Student: A tyrosine on a target loop sits at the heart of this site, with several binder side chains gathered around it. The target is Group-specific protein from the Bacillus cereus group, and the binder is an 82-residue minibinder.

Target sequence: MLTQDQNITELKKQMNNIIQTLEKENQVKGKRMIDDIIKRYKSAVTILETKEHTSLSRVDFKIFGGVRAYLDCSSDYDNPVLGEMHKVEQSLQSILNESK

Starting binder: MSRIDEFTDEAIRILRSAEMTPEEKLARLRALAEEIAPGQPEAVRRLERLFRLMVETPSPDEVSVDQERENLREYLRRLLAQ

In silico complex, binder last:
């Protein structure tokens, strides 16, 4: 069983992996919405690095809805990054529910 | 109306139903995936994965049905052209 600090460390790692994947992809696709999603993930990493974990709140994070935003701007529905983004959104929500 | 258009419209009707539970949606969408790609187990698996993701990330009201239809139709066209 991972501690909350270990959960947040793993979550940041997953977010950084998503950022790298989307940045590589968008060098080819050049979609503004994908750039926006990348910005949301970078903001989330910064919040996890700088804000006290007991004061985290859902409104601090803009990555919720990122899977839907990707689905709306692309028909590349087989992209594995979608599954990774979905897992990260679920993990973040779980951490937020436990943090109160 | 083409077969792809009919499949696309049916998938969207199921996904956006206010009357079905997520479990009911997944059951209907699994059956639809087998209708879309009969005898093509890899294509069915890709559709089931997509449909599960869509059920678990439901569209908020900001997203146009027309855009979702267009994207799903294009995906189905490419899937079935393989």
């Amino acid at each position: 069983m991972l501690t909350q600090d270990q959960n947040i460390t793993e979550l940041k790692k997953q977010m950084n992996n998503i950022i790298q994947t989307l940045e590589k992809e968008n060098q080819v696709k050049g979609k503004r919405m994908i750039d926006d999603i990348i910005k949301r993930y970078k903001s989330a990493v910064t919040i996890l690095e700088t804000k006290e974990h007991t004061s985290l709140s859902r409104v601090d994070f803009k990555i919720f809805g990122g899977v839907r935003a990707y689905l709306d701007c692309s028909s590349d529905y087989d992209n594995p990054v979608l599954g990774e983004m979905h897992k990260v959104e679920q993990s973040l929500q779980s951490i937020l529910n436990e943090s109160k | 109306m083409s077969r792809i258009d009919e499949f696309t419209d049916e998938a969207i009707r199921i996904l956006r139903s206010a009357e079905m539970t997520p479990e009911e949606k997944l059951a209907r969408l699994r059956a639809l995936a087998e209708e879309i790609a009969p005898g093509q187990p890899e294509a069915v698996r890709r559709l089931e994965r997509l449909f599960r993701l869509m059920v678990e990330t439901p569209s908020p009201d900001e997203v146009s049905v027309d855009q979702e239809r267009e994207n799903l139709r294009e995906y189905l066209r490419r899937l079935l052209a393989q």

How do they fit together?

Tutor: Every structure and binding outcome here is a computer prediction, with nothing measured. That tyrosine is target Y77, and it meets L50 and M54 from binder helix 3 and L72 and Y75 from helix 4. Binder L53 rests against target V67, L82 and H86. Two salt bridges join binder R46 to target D78 and binder E68 to target R68.

Student: How does the M54V mutant compare with the starting binder in affinity?

Tutor: It is predicted to fall short. The long, flexible methionine reaches target Y77, whereas valine only grazes target R68 and L71. A short, branched side chain probably cannot span the gap to the ring, so M54 stays.

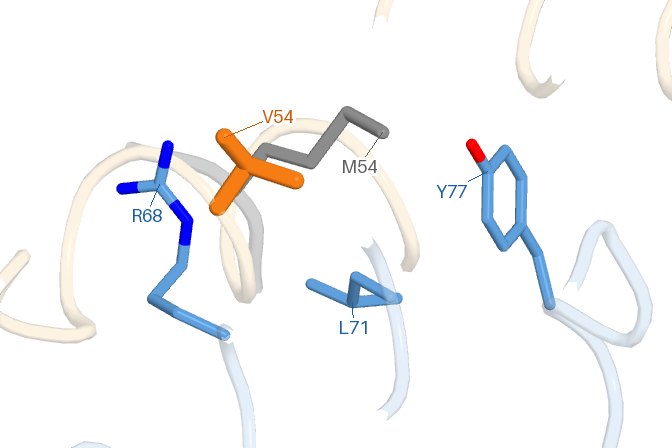
Binder swap M54V, with the old side chain in gray, the new one in orange and target R68, L71 and Y77 in blue. Only one of the repeated predictions is pictured each time, with dashes for its possible hydrogen bonds; the description keeps to bonds found in a majority of the models.

Student: What does Q67M/Y75W do to affinity?

Tutor: It sharply reduces predicted affinity. On helix 4, binder Q67 only brushes target D72, but Y75 lies against target Y77 and D78 and hydrogen-bonds to D78. The mutant has no reliable placement. Tryptophan is bulkier and lacks the hydroxyl, which may matter, but neither swap is tested alone.

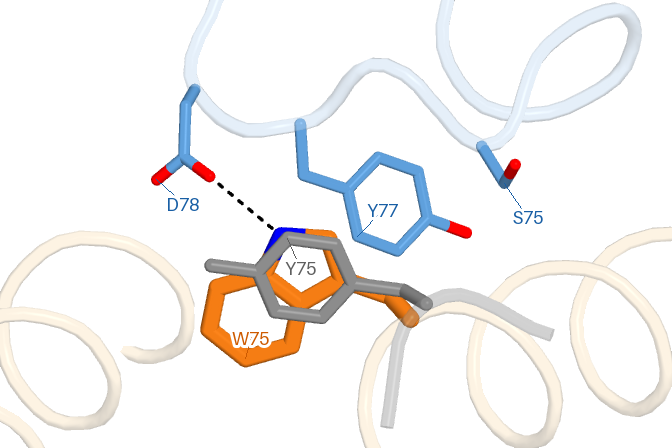
Binder swap Y75W beside target S75, Y77 and D78.

Student: True or false: R46H/Y75R makes a weaker binder.

Tutor: True, it is predicted to be far weaker. Binder R46 on helix 3 and Y75 on helix 4 both engage target D78, so the pair alters two partners of one carboxylate. Arginine at 75 could supply a charge in principle, but no trustworthy arrangement emerges to support that.

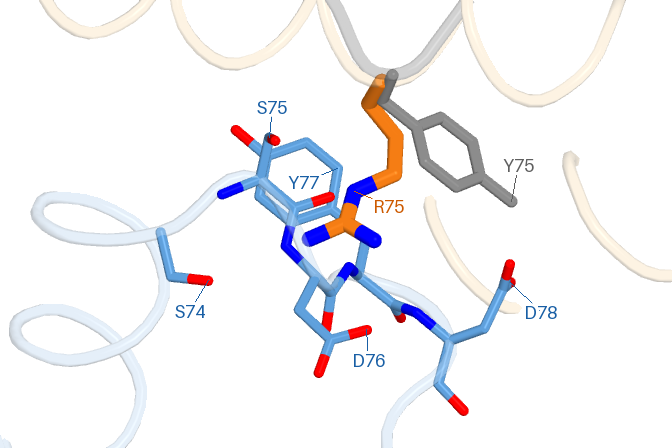
Binder swap Y75R, laid onto the earlier design's pose, with target S74 through D78.

Student: How does E56V measure up against the best design so far?

Tutor: Its predicted affinity is a close match. On helix 3, the glutamate's hydrogen bond to target H86 gives way to a nonpolar contact with the same ring. Either seems to serve, and the starting design remains the reference.

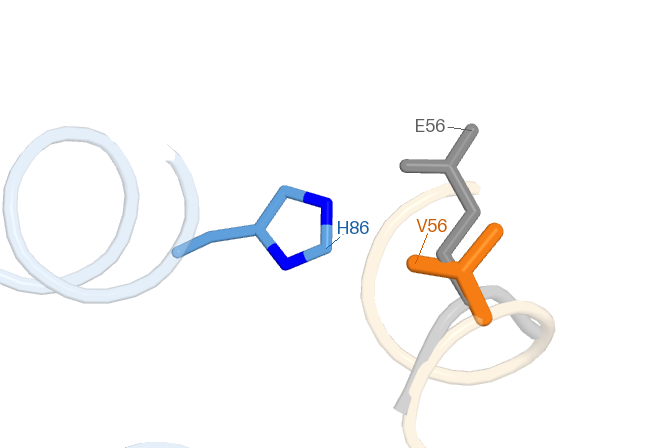
Binder swap E56V next to target H86.

Student: What happens to affinity with E68W/L72R?

Tutor: It is expected to drop steeply. These helix 4 swaps remove the acid that pairs with target R68 and put a charge where leucine touches target Y77. Either could hurt, but the mutant cannot be placed with confidence and their effects cannot be separated.

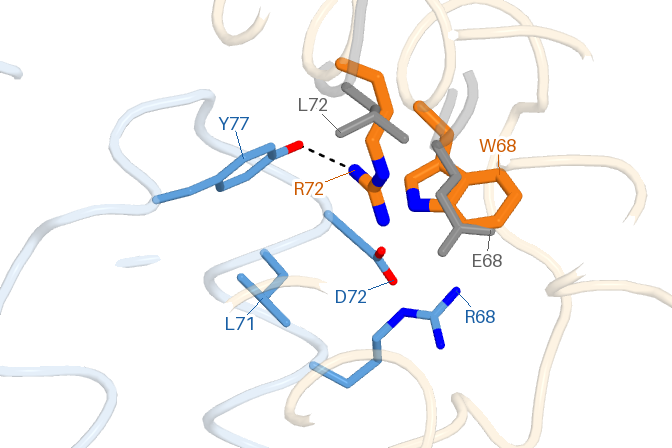
Binder swaps E68W/L72R among target R68, L71, D72 and Y77.

Student: True or false: E56N/Y75F weakens binding.

Tutor: True, and greatly, in the prediction. Asparagine shortens the side chain that bonds to target H86, while phenylalanine keeps the ring at 75 but loses the hydroxyl that can bond to target D78. With no dependable structure, neither loss can be singled out.

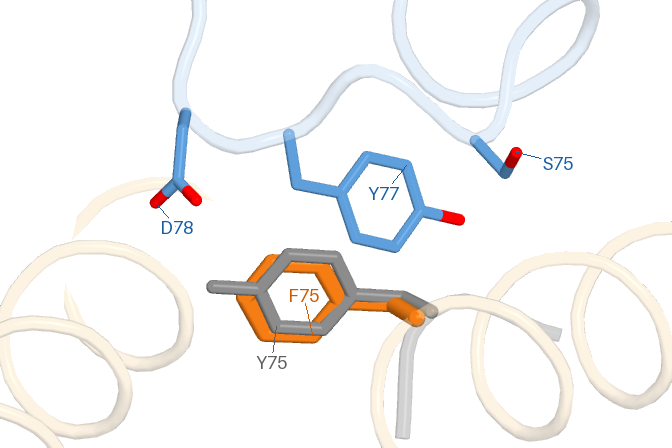
Binder swap Y75F near target S75, Y77 and D78.

Student: How does Y75G compare with the best design so far?

Tutor: It comes out about level in predicted affinity. Glycine keeps only a trace of contact with target Y77, and the binder shifts. Binder R45 takes over the salt bridge to target D78, while binder R46 and R49 hydrogen-bond to the backbone of target S75 and Y77, respectively. Binder L53 loses target V67 and H86. The new polar contacts may offset the losses, so Y75 is not indispensable. The swap is not carried forward.

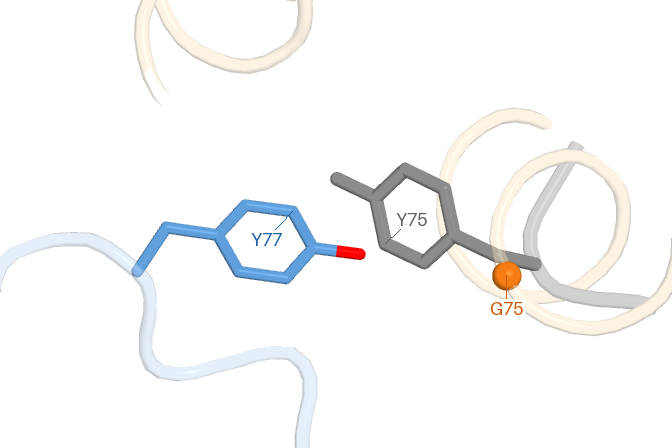
Binder swap Y75G at target Y77, with the old binder laid onto the new pose.

Student: What does L53M do to affinity?

Tutor: It lowers computed affinity by a wide margin. This helix 3 leucine nestles against target V67, L82 and H86, and the mutant finds no convincing fit. Methionine is also hydrophobic, so the patch probably favors leucine's compact, branched shape.

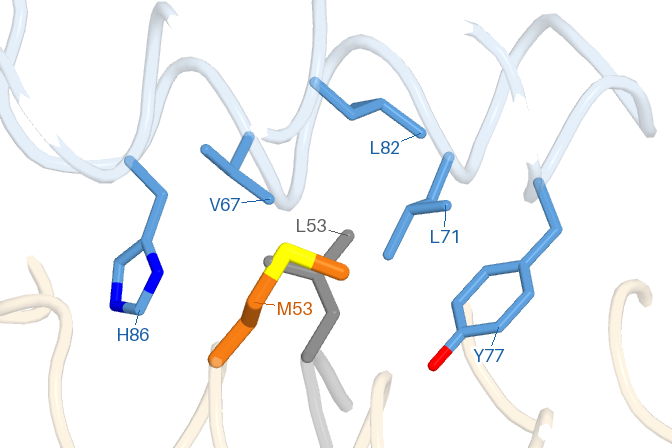
Binder swap L53M with target V67, L71, Y77, L82 and H86.

Student: True or false: L50A makes a weaker binder.

Tutor: False, it is predicted to be stronger. Alanine on helix 3 still touches target Y77, and binder N71 gains a contact with target S74. Removing leucine may let the target loop settle more comfortably. This mutant becomes the best design so far.

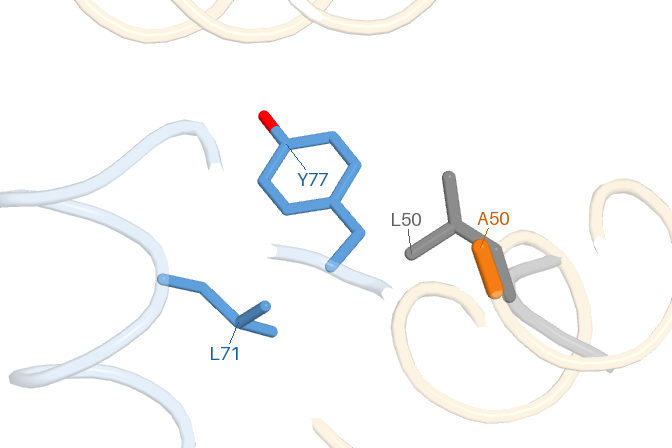
Binder swap L50A facing target L71 and Y77.

Student: How does A50I/R52Q compare with that design?

Tutor: It outperforms it in predicted affinity, and both helix 3 swaps are kept. Isoleucine maintains the contact with target Y77, while neither arginine nor glutamine at 52 holds a lasting target contact. Isoleucine branches closer to the backbone than leucine and may suit the ring better, so smallness need not be the lesson of alanine. Still, an indirect contribution from R52Q cannot be excluded.

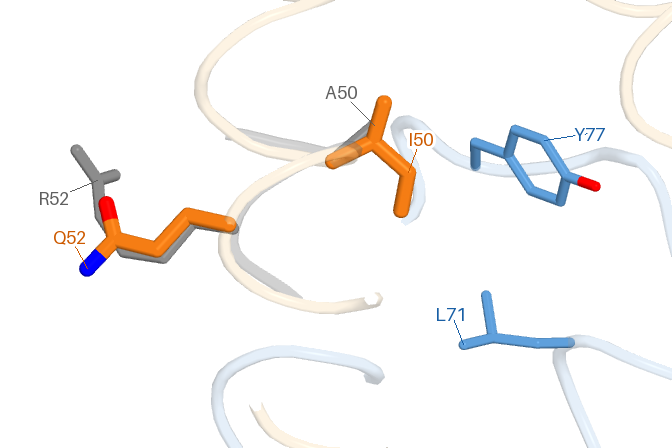
Binder swaps A50I/R52Q, shown with target L71 and Y77.

Student: What effect does M54F have on affinity?

Tutor: It reduces predicted affinity. Phenylalanine keeps the contact with target Y77 and adds target R68 and L71, so more contact is not automatically better. Together with the valine result, this suggests that position 54 needs both reach and flexibility. Methionine stays.

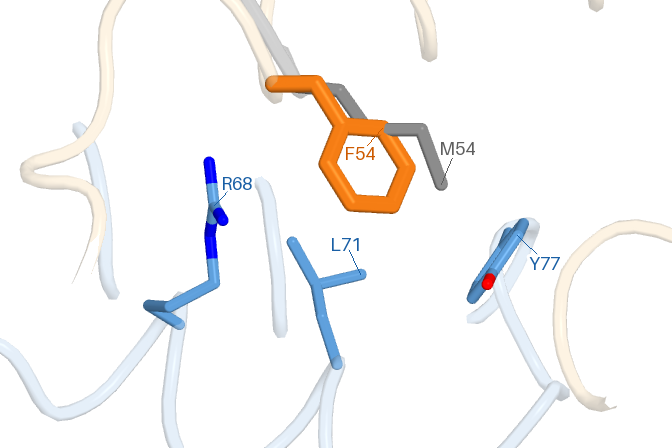
Binder swap M54F among target R68, L71 and Y77.

Student: True or false: M54F/D61Y weakens binding.

Tutor: True, modelled binding becomes far weaker. F54 again adds target R68 and L71 to its Y77 contact, and position 61, in the binder loop between helices 3 and 4, has no persistent target contact before or after. The larger loss than with M54F alone implicates D61Y, though the contacts do not explain it.

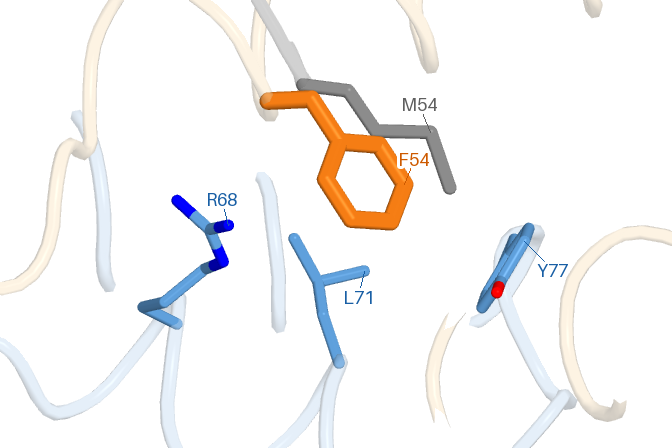
The M54F swap of the double mutant, with target R68, L71 and Y77.

Student: Where does D61Y/E68Q stand against the best design so far?

Tutor: It is predicted to fall far short. Here Y61 hydrogen-bonds to target R40 and lies against R40 and A69, and binder P60 meets target G65. However, neutral Q68 gives up the salt bridge and merely skims target R68, D72 and Y77, while binder T57 loses its backbone hydrogen bond to target R68. The new contacts may come at the expense of that arginine's partners.

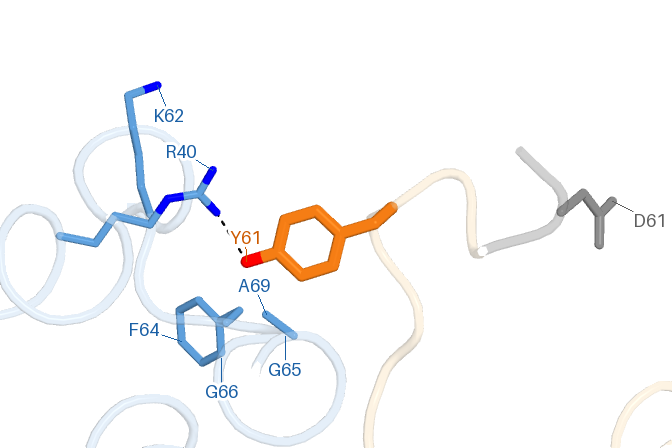
Binder swap D61Y near target R40, G65 and A69, with the old binder laid onto the new pose.

Student: What does D61Y do by itself?

Tutor: It greatly reduces predicted affinity, even with E68 intact. Unlike aspartate, the tyrosine reaches target M33, R40 and A69 and hydrogen-bonds to R40. Binder P60 gains target G65, but binder L53 loses target V67. All three Y61 mutants fare badly despite differing contacts, so the aspartate may help shape the binder loop. It stays.

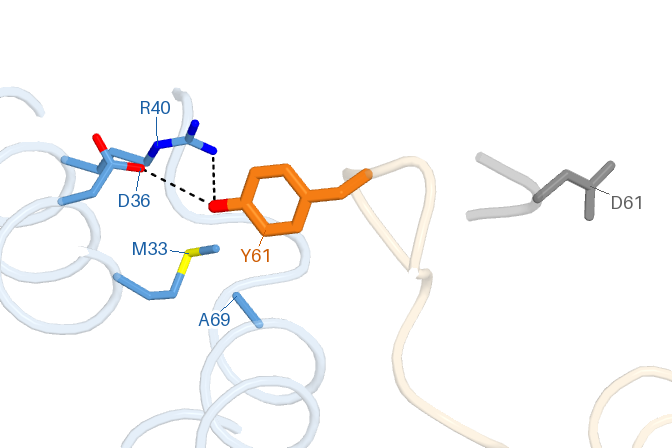
Binder swap D61Y with target M33, D36, R40 and A69, the old binder laid onto the new pose.

Student: True or false: R46H alone makes a weaker binder.

Tutor: True, it is expected to be much weaker. Histidine is shorter than arginine and mostly uncharged, so it probably cannot sustain the salt bridge to target D78, and no credible complex emerges. This swap could be enough to explain the R46H/Y75R result, leaving the effect of Y75R unknown.

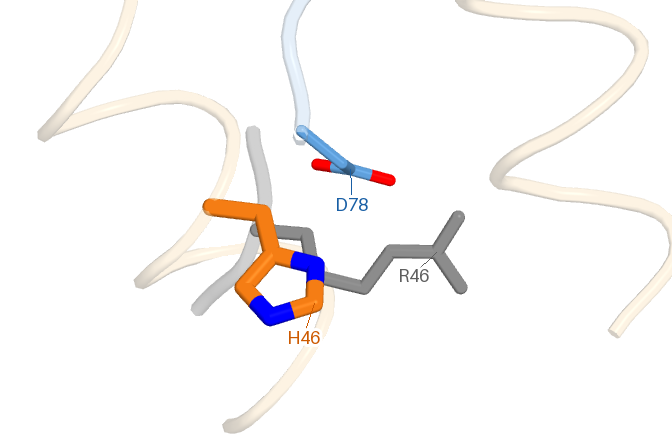
Binder swap R46H opposite target D78.

Student: How does P60Y compare with the best design so far?

Tutor: It trails far behind in predicted affinity. The loop proline makes only glancing contact with target R68, and the mutant's placement is uncertain. A large ring might crowd the target or distort the binder loop.

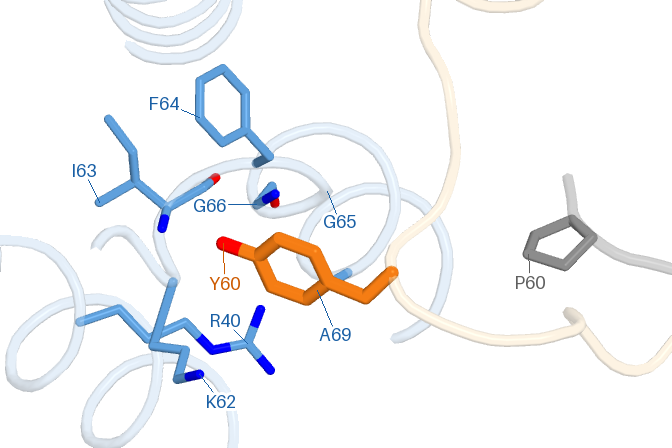
Binder swap P60Y, laid onto the earlier design's pose, near target R40, K62 through G66, and A69.

Student: And what does P60V do to affinity?

Tutor: It raises predicted affinity, and the swap is kept. Proline's faint contact with target R68 disappears and valine makes no stable contact in its place, so the contacts offer no explanation. Perhaps valine relaxes the loop backbone without adding tyrosine's bulk.

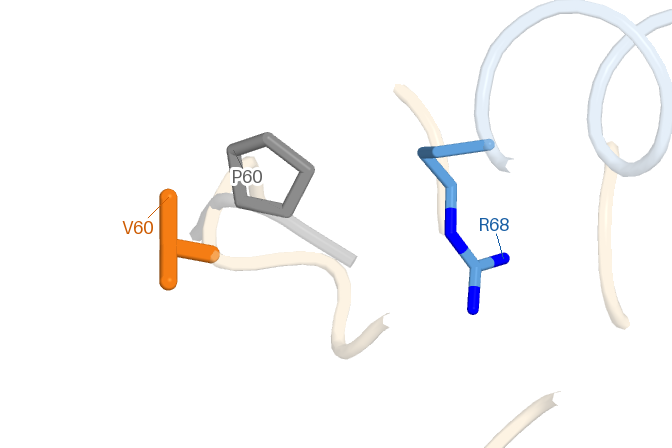
Binder swap P60V, shown with target R68.

Student: Which design comes out best overall?

Tutor: The one carrying L50I/R52Q/P60V. It is predicted to bind far better than the start, with a confidently modelled interface.

Final binder: MSRIDEFTDEAIRILRSAEMTPEEKLARLRALAEEIAPGQPEAVRRLERIFQLMVETPSVDEVSVDQERENLREYLRRLLAQ

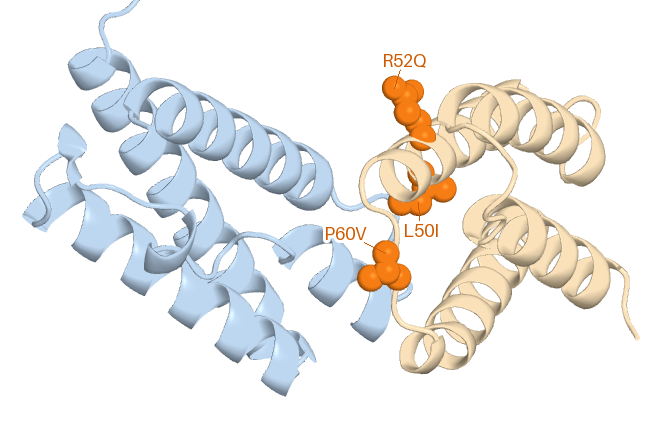
The whole final complex, with the target in pale blue, the binder in pale orange and the side chains that differ from the start as orange spheres.

Student: So what does this target want from a binder?

Tutor: The predictions favor a well-fitted nonpolar cradle for target Y77, with isoleucine at binder position 50 and flexible methionine at 54, alongside L72 and Y75. They favor leucine at 53 against target V67, L82 and H86, and arginine at 46 to pair with target D78. The best design also keeps binder E68 and the T57 backbone bonded to target R68, binder N71 bonded to the backbone of target L71 and D72, and binder R78 bonded to target S75, though none of these is probed alone.

In the binder loop, the predictions prefer valine at 60 and aspartate at 61, and they disfavor tyrosine at either. Position 56 tolerates valine, and 75 tolerates glycine with a shifted pose, while the other swaps at 75 appear only in losing pairs. They argue against histidine at 46, methionine at 53, and valine or phenylalanine at 54. At this site, shape and charge pairing seem to count for more than added bulk or extra contacts.